Fitting a nanobody to the acidic and aromatic surface of RS21-C6

The site on the bacterial protein RS21-C6 poses a problem of mixed chemistry. Its helices present clustered carboxylates, which are costly to strip of water without supplying polar partners, alongside aromatic rings that offer broad surfaces for packing. Here a 124-residue nanobody is edited against that site. All structures and binding changes are predicted by computation, and none is measured.

Target sequence: MNTLKENPTLADLQSQVKEFCEERGWNKNSNLVILSGLVEELGELTRAMRDYRGEWEQDGKESKKGQKHHLEGEFADVLNYLLDLANYFDIDLEKAYREKWEINQTRKWNNENKT

Starting nanobody: QVQLVESGGGLVQPGGSLRLSCAASGFTFSRYTMAWFRQAPGKEREGVSWLTKHTGRTTYVDSVKDRFTISRHNANNTVYLQMNMLKPEDTAIYYCAATRSAFFPDGEKDFDYWGQGTQVTVSS

In silico complex, binder last:
């Protein structure tokens, strides 16, 4: 497994997840398998977030630093599932995000100018 | 408390089969990636097989592909390793391990919980 460079781009992250899955034969999974993993991981993220905020009864032995570490891991897993799903559809996330962001800025500017 | 207890090890002849079991308590099994590691005498502990949380995706080290099968039975909180066509090279202590990560490095340092191990010996 290759080491991720220090300041990875979205393309670098997509490539790393693609290689990770190809090495394991997971690139042949259906999009529904990937999506179900994402949905379930969002549930785990929710639980980790509430544990960190103290909304749920906690194991009394887990420190705040340990709870933060667990929460960070759940964010990473959610991101990896999204990257996996984007790879399934051959989506360039940076390009898609940039184009969407630019369209939204143009619409906001045009609406303000109509008056 | 999280506990992992392995069983099913023993002595078997080359070409034989064994089924290892890892019983888990103290957590919801489907929320963890489960794995089997092994350590042969004088060697580093190596990953053998992995079964991801939620999706149940599996992977295997090349040396055991098509011979070993990892599975889980959620009703009894148990993960299994079915080992077929066993070779003397498979002789090792086998460990069950668990992590909360869905996208894991293959290394042992990313696994939080470990069993005590069960000995598998393959010899004539």
């Amino acid at each position: 497994m290759n080491t991720l460079k220090e300041n990875p781009t979205l393309a670098d992250l997509q490539s790393q997840v693609k290689e990770f899955c190809e090495e394991r034969g997971w690139n042949k999974n259906s999009n529904l398998v990937i999506l179900s993993g994402l949905v379930e991981e969002l549930g785990e993220l929710t639980r980790a977030m509430r544990d960190y905020r103290g909304e749920w009864e906690q194991d009394g032995k887990e420190s705040k630093k340990g709870q933060k570490h667990h929460l960070e891991g759940e964010f990473a897993d959610v991101l990896n599932y999204l990257l996996d799903l984007a790879n399934y559809f051959d989506i360039d996330l940076e390009k898609a995000y940039r184009e969407k962001w630019e369209i939204n800025q143009t619409r906001k500017w045009n609406n303000e100018n109509k008056t | 408390q999280v506990q992992l207890v392995e069983s099913g090890g023993g002595l078997v002849q080359p070409g034989g089969s064994l089924r290892l079991s890892c019983a888990a308590s103290g957590f919801t099994f489907s929320r963890y990636t489960m794995a089997w590691f092994r350590q042969a005498p004088g060697k580093e502990r190596e990953g053998v097989s992995w079964l991801t949380k939620h999706t149940g995706r599996t992977t295997y080290v090349d040396s055991v592909k098509d011979r070993f099968t990892i599975s889980r039975h959620n009703a009894n909180n148990t993960v299994y390793l079915q080992m077929n066509m066993l070779k003397p090279e498979d002789t090792a202590i086998y460990y069950c391990a668990a992590t909360r990560s869905a996208f894991f490095p293959d290394g042992e340092k990313d696994f939080d919980y470990w069993g005590q191990g069960t000995q598998v010996t393959v010899s004539s």

Numbering runs sequentially along each chain, not by an antibody convention. Edits always refer to the binder. Each variant is made from, and compared with, the best design so far, called the parent sequence.

Under R57I, R100V and D106W, predicted binding is worse. In the parent, R57 in CDR2 lies against target W26 and N29 and pairs with target D84. In CDR3, R100 hydrogen-bonds to target H70 and D106 pairs with target R24. Nonpolar replacements cannot keep the polar links, though the variant has no reliable pose to show which loss matters.

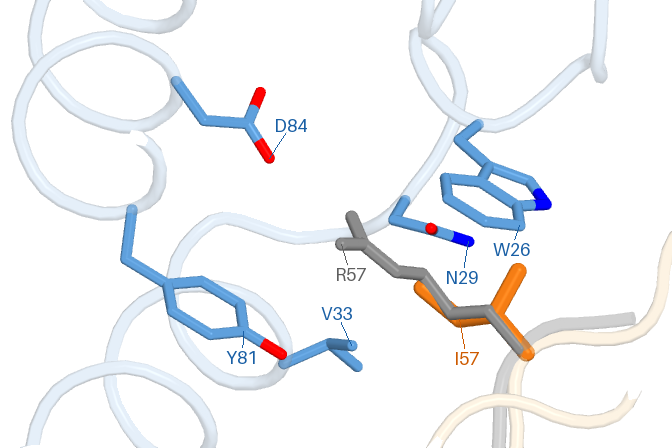
R57I overlaid on the parent's pose near target W26, N29 and D84, with the old side chain gray, the new one orange and target residues blue. Throughout, dashed lines are the polar contacts of just the one model drawn; only those that persist from model to model count as bonds in the text.

Looking at K53V with F104R, the predicted verdict is unfavorable. K53 in CDR2 forms salt bridges with target E41 and E74, which valine cannot do, while F104 in CDR3 only grazes target F20. The new pose is uncertain, but leaving the acids without their cation is a plausible cost.

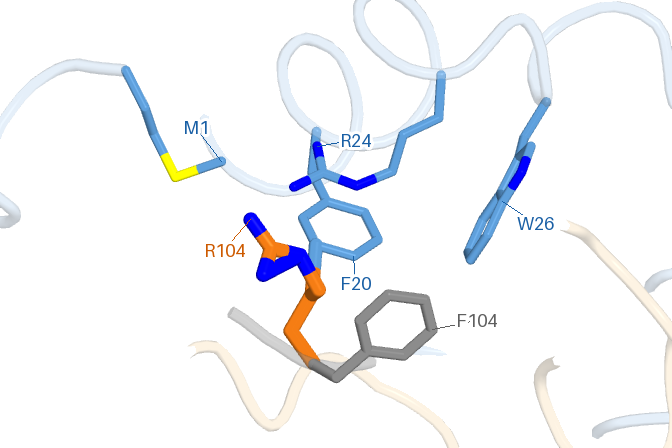
F104R near target F20, R24 and W26.

The combination H54R, T59E and R100L is predicted to be strongly affinity-reducing. In CDR2, H54 hydrogen-bonds to target E40 and T59 rests on target R24 and W26; leucine at 100 forfeits the bond to target H70. The new charges look complementary to their neighbors, yet no dependable pose emerges, so charge matching alone seems a poor guide.

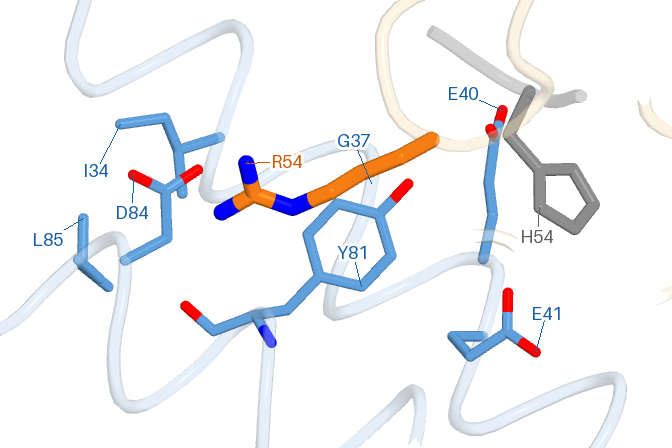
H54R overlaid on the parent's pose near target G37, E40 and E41.

The computed outcome for R57W, T58Q and F103G, relative to the parent, is a large loss. T58 binds target W26 through a backbone hydrogen bond, which glutamine could in principle keep. However, tryptophan cannot pair with target D84, and glycine removes the CDR3 ring that lies against target F20, N80 and Y81. Either could contribute, and the pose is unresolved.

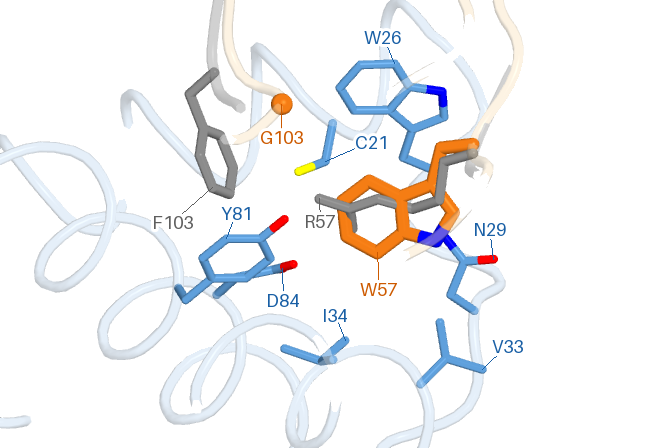
R57W and F103G near target W26, Y81 and D84.

With T55G and P105F, the binder is expected to bind far more avidly. Glycine gives up threonine's packing on target V33 and Y81 and only brushes target V33 and E40. Phenylalanine replaces a CDR3 proline that had no steady contact and settles against target F20 and W26. Binder K53 trades target E74 for E44, and F103 reaches target V17. Extra aromatic burial and a less crowded CDR2 may both help. Both edits are carried forward.

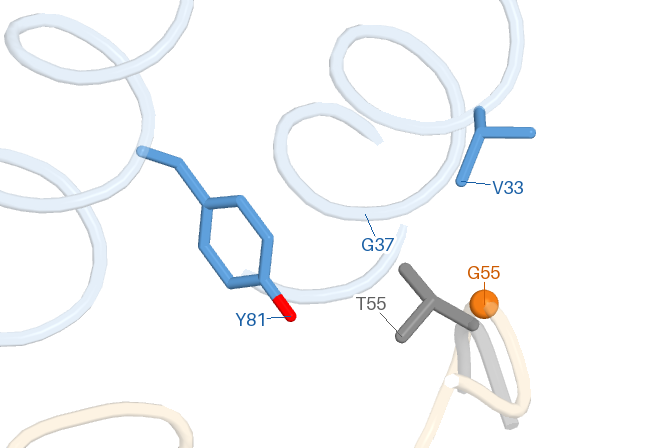
T55G near target V33, G37 and Y81.

The binder bearing A102N and F103L falls far below the parent in predicted binding. A102 sits against target Y81, and F103 spreads across target V17, F20, N80, Y81 and D84. No trustworthy pose is found, but asparagine may crowd its position, and leucine lacks the flat face of a ring.

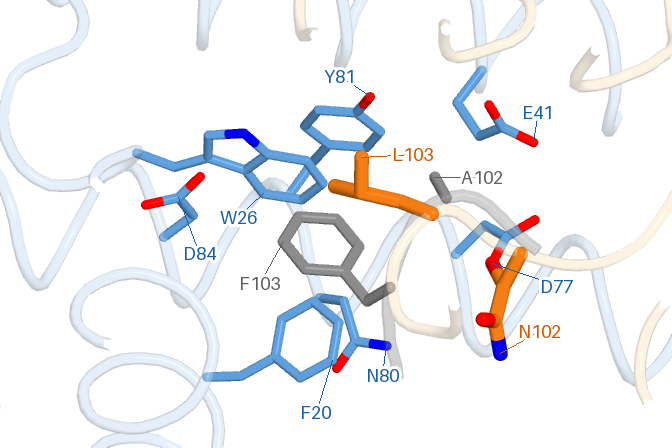
A102N and F103L near target F20, N80 and Y81.

Under G55S, F104H and D106S, modelled binding is much worse. F104, which in this parent covers target Q16, V17, F20 and N80, becomes a histidine that merely skims F20. S106 loses the salt bridge to target R24, and S55 adds only glancing contact. Binder F103 also leaves target V17 and D84, suggesting that the aromatic cluster loosens as a unit.

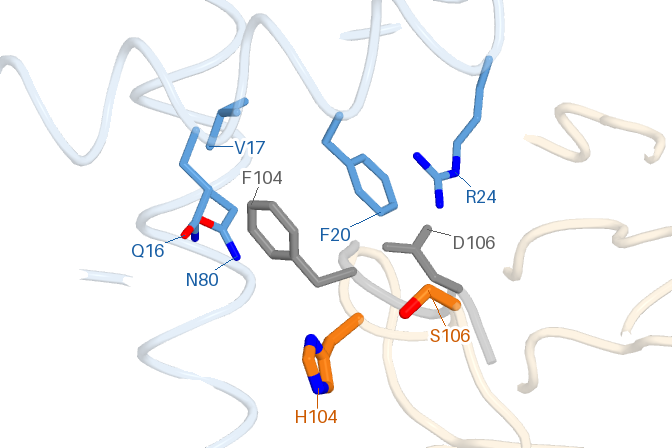
F104H and D106S near target V17, F20 and R24.

Looking at T52I, H54S and S101K, the predicted verdict is neutral. Isoleucine packs on target W26 as threonine did. H54 had been hydrogen-bonding to target E40, E41 and E44, whereas serine holds only E40, and K101 finds no steady partner. The salt bridge from binder D106 to target R24 disappears too, so it appears dispensable here. The parent stays.

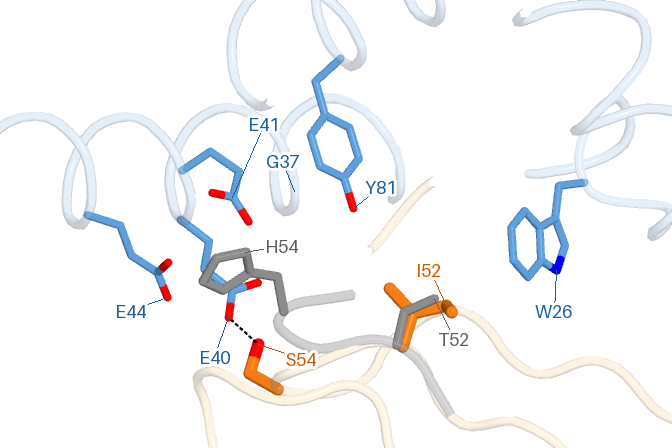
T52I and H54S near target W26, E40, E41 and E44.

The set G55A, T59I, R100V and F104I is classed by prediction as strongly affinity-reducing. It adds a methyl beside target V33 and E40, removes a hydroxyl near target R24 and the bond to target H70, and replaces the ring on target V17 and F20 with a branched chain. Without a credible pose, these effects cannot be separated.

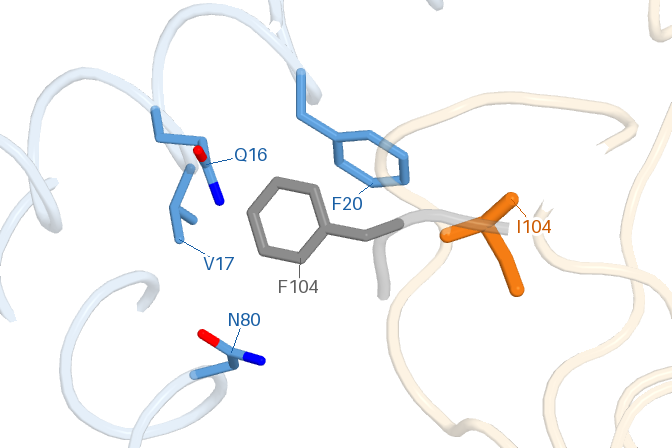
F104I near target Q16, V17, F20 and N80.

The predicted outcome for T52I with D112Y is a loss. I52 still rests on target W26, and position 112 in CDR3 makes no steady contact before or after. Binder F105 gains target Q16 and V17 while F103 loses V17 and D84. The effect may run through loop shape, since the edited residues' contacts do not explain it.

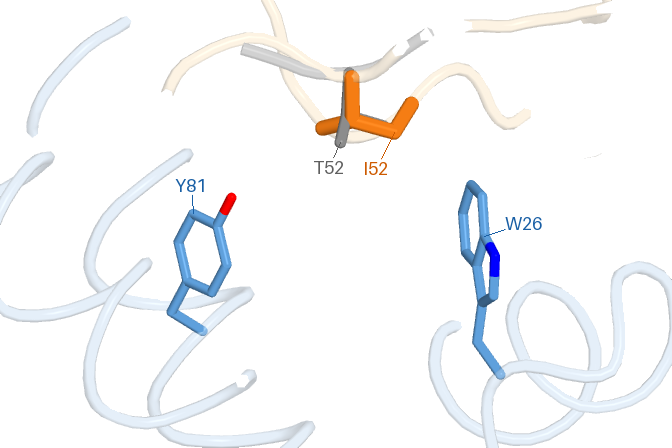
T52I near target W26 and Y81.

With T52I, H54S and T58W, the binder is expected to bind much as the parent does. I52 keeps its packing on target W26, and S54 again bonds only to target E40. W58 retains the backbone hydrogen bond to target W26, which evidently tolerates a much larger side chain. These edits are not adopted.

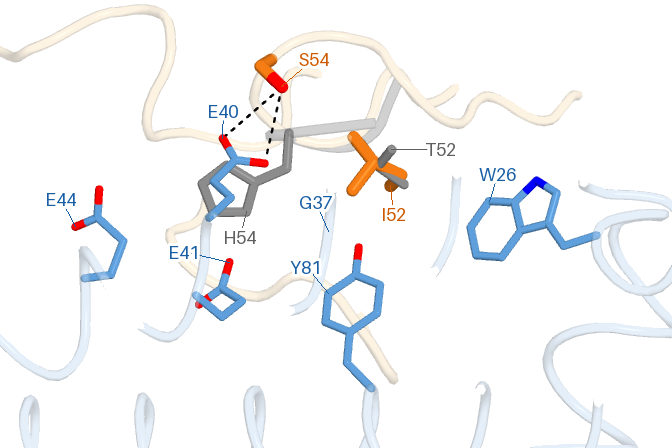
T52I and H54S beside target W26, E40 and E41.

The binder bearing R31F, T52N and S101A is predicted to underperform the parent by a wide margin. F31 in CDR1 still contacts target E44 and removes a positive charge near target R47. N52 remains on target W26, and A101, like serine, grazes target D77. These similar contacts explain little, although binder F104's withdrawal from target Q16 and V17 may contribute.

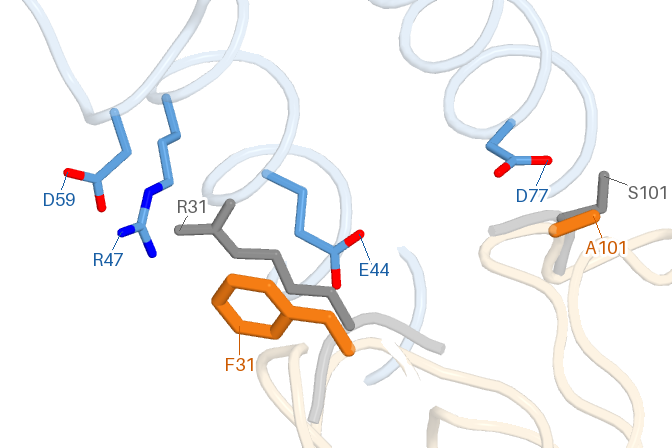
R31F and S101A near target E44, R47 and D77.

Under F29V, T52I, H54S and T58W, predicted binding is better. I52 and W58 keep their contacts with target W26, but S54 now nestles against target E40, E41 and Y81, hydrogen-bonding to the latter two. Binder G55 gains a backbone bond to target E40, and K53 regains target E74 in place of E44. Only F29V distinguishes this variant from the earlier neutral trio. That CDR1 position has no steady target contact, so it may act indirectly by letting CDR2 reseat. All four edits enter the parent sequence.

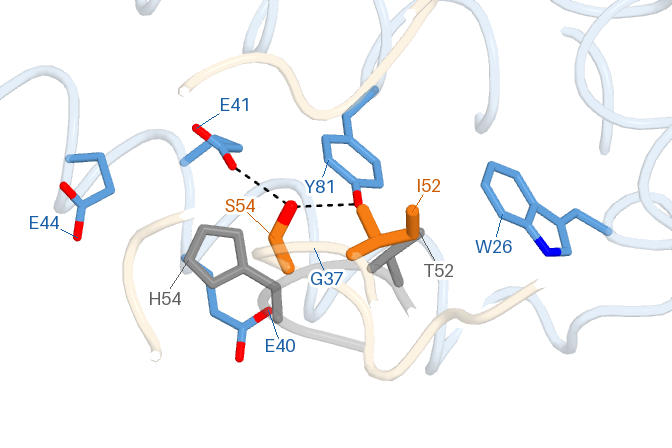
T52I and H54S among target W26, E40, E41 and Y81.

Looking at G55R, R100I, A102Y and D106F, the modelled verdict is strongly unfavorable. G55 and A102 make backbone hydrogen bonds to target E40 and D77, respectively, and bulky side chains may obstruct such close approaches. Isoleucine cannot bond to target H70, while D106 has no steady contact to lose in this parent. The pose is too uncertain to test these explanations.

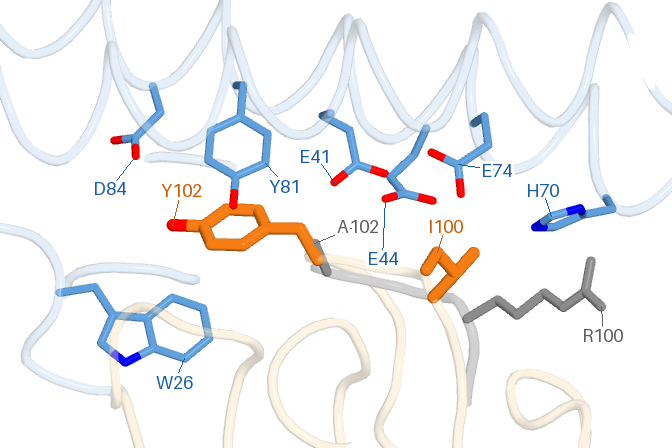
R100I and A102Y near target H70, E74 and Y81.

The combination S54E, G55R and F103Y is predicted to be affinity-reducing. Y103 adds a hydrogen bond to target D84, and R55 packs on target S36, G37 and E40. But E54 gives up serine's bonds to target E41 and Y81 and puts a negative charge beside target E40, while binder K53 loses target E74. Repulsion and lost polar contacts probably outweigh the additions.

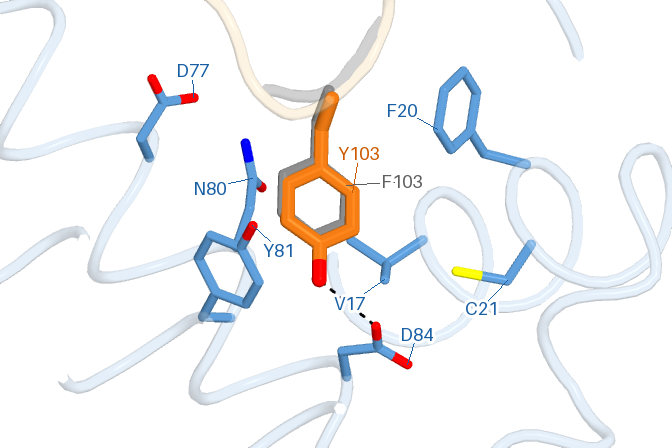
F103Y near target F20, Y81 and D84.

The computed outcome for S54H, G55V, W58T and F105P is a loss. Histidine bonds to target E44 instead of E41 and Y81, while V55 and T58 preserve their backbone bonds. Proline only skims target M1 and F20, where phenylalanine covered F20 and W26, and binder F104 shifts from target Q16 and V17 to R24 and W26. Disturbing both the serine's bonds and the aromatic cluster is a likely cause.

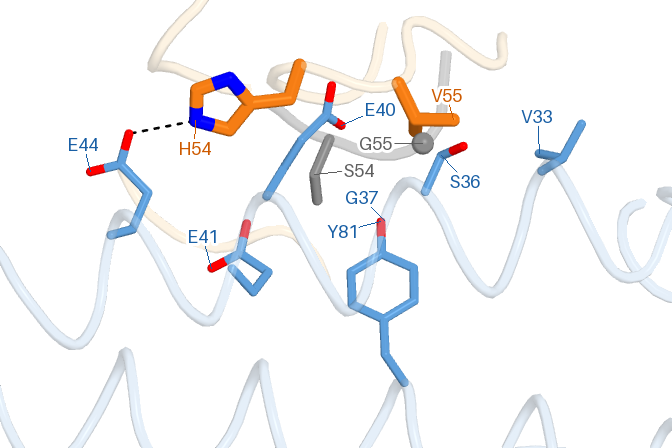
S54H and G55V near target V33, E40, E44 and Y81.

With S101K, K109E and F111Y, the binder is expected to bind more avidly. K101 only brushes target D77, as serine did, and positions 109 and 111 make no steady contact before or after. Binder F103, however, extends onto target V17 and D84. These CDR3 edits may adjust how the loop presents its rings, though none can be credited alone. All three are kept.

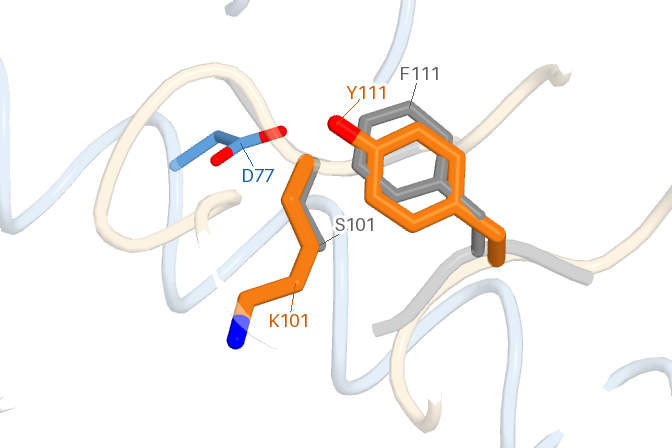
S101K and F111Y, with target D77.

The binder bearing S54T and R100M performs like the parent in prediction. Threonine reproduces serine's hydrogen bonds to target E41 and Y81. Methionine packs on target H70 without arginine's hydrogen bond, suggesting that a long, flexible chain can suffice there. Neither edit is adopted.

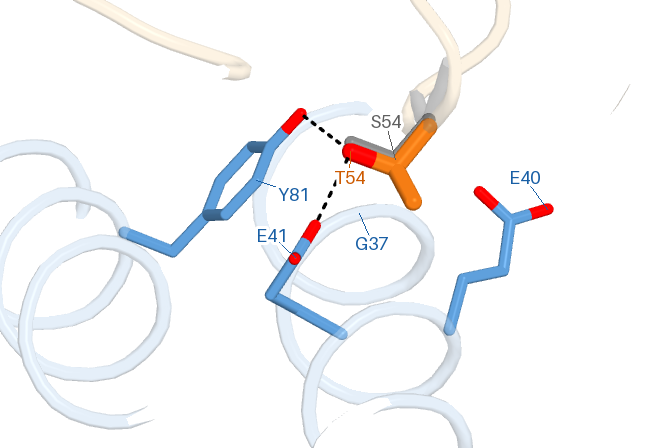
S54T near target E40, E41 and Y81.

The best design therefore carries F29V, T52I, H54S, T55G, T58W, S101K, P105F, K109E and F111Y. It has a confidently modelled interface and is predicted to bind far better than the starting nanobody.

Final nanobody: QVQLVESGGGLVQPGGSLRLSCAASGFTVSRYTMAWFRQAPGKEREGVSWLIKSGGRWTYVDSVKDRFTISRHNANNTVYLQMNMLKPEDTAIYYCAATRKAFFFDGEEDYDYWGQGTQVTVSS

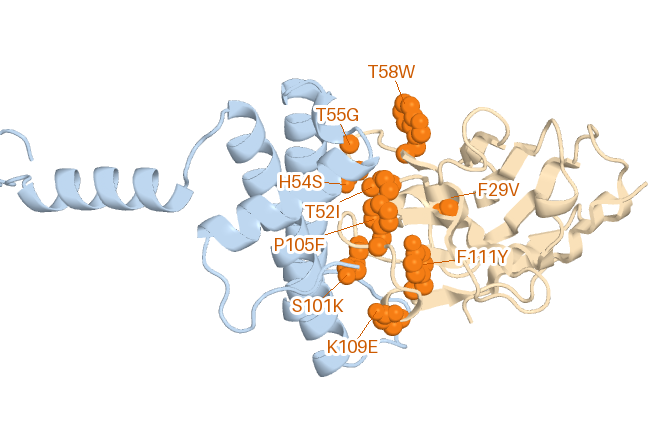
The final complex, with the target pale blue, the binder pale orange and side chains that differ from the start as orange spheres.

Against this target, the predictions favor phenylalanines at binder positions 103 to 105, spread over target V17, F20, W26 and Y81. For the acids, they favor K53 beside target E41, E74 and D77, R57 beside target D84, and a small hydroxyl side chain at binder position 54 bonding to target E41 and Y81. Binder G55 and A102 appear best left small, with their backbones close to target E40 and D77. Binder position 52 accepts threonine or isoleucine against target W26, position 58 accepts threonine or tryptophan, and position 100 takes arginine or methionine against target H70. Residues outside the contact surface also merit attention, since they may position these loops.

The predictions disfavor replacing the CDR3 rings with smaller or more polar groups, removing the CDR2 cations, enlarging binder positions 55 and 102, and placing an acid at position 54. Because these edits were tested in combinations, each caution is an inference from the overall pattern.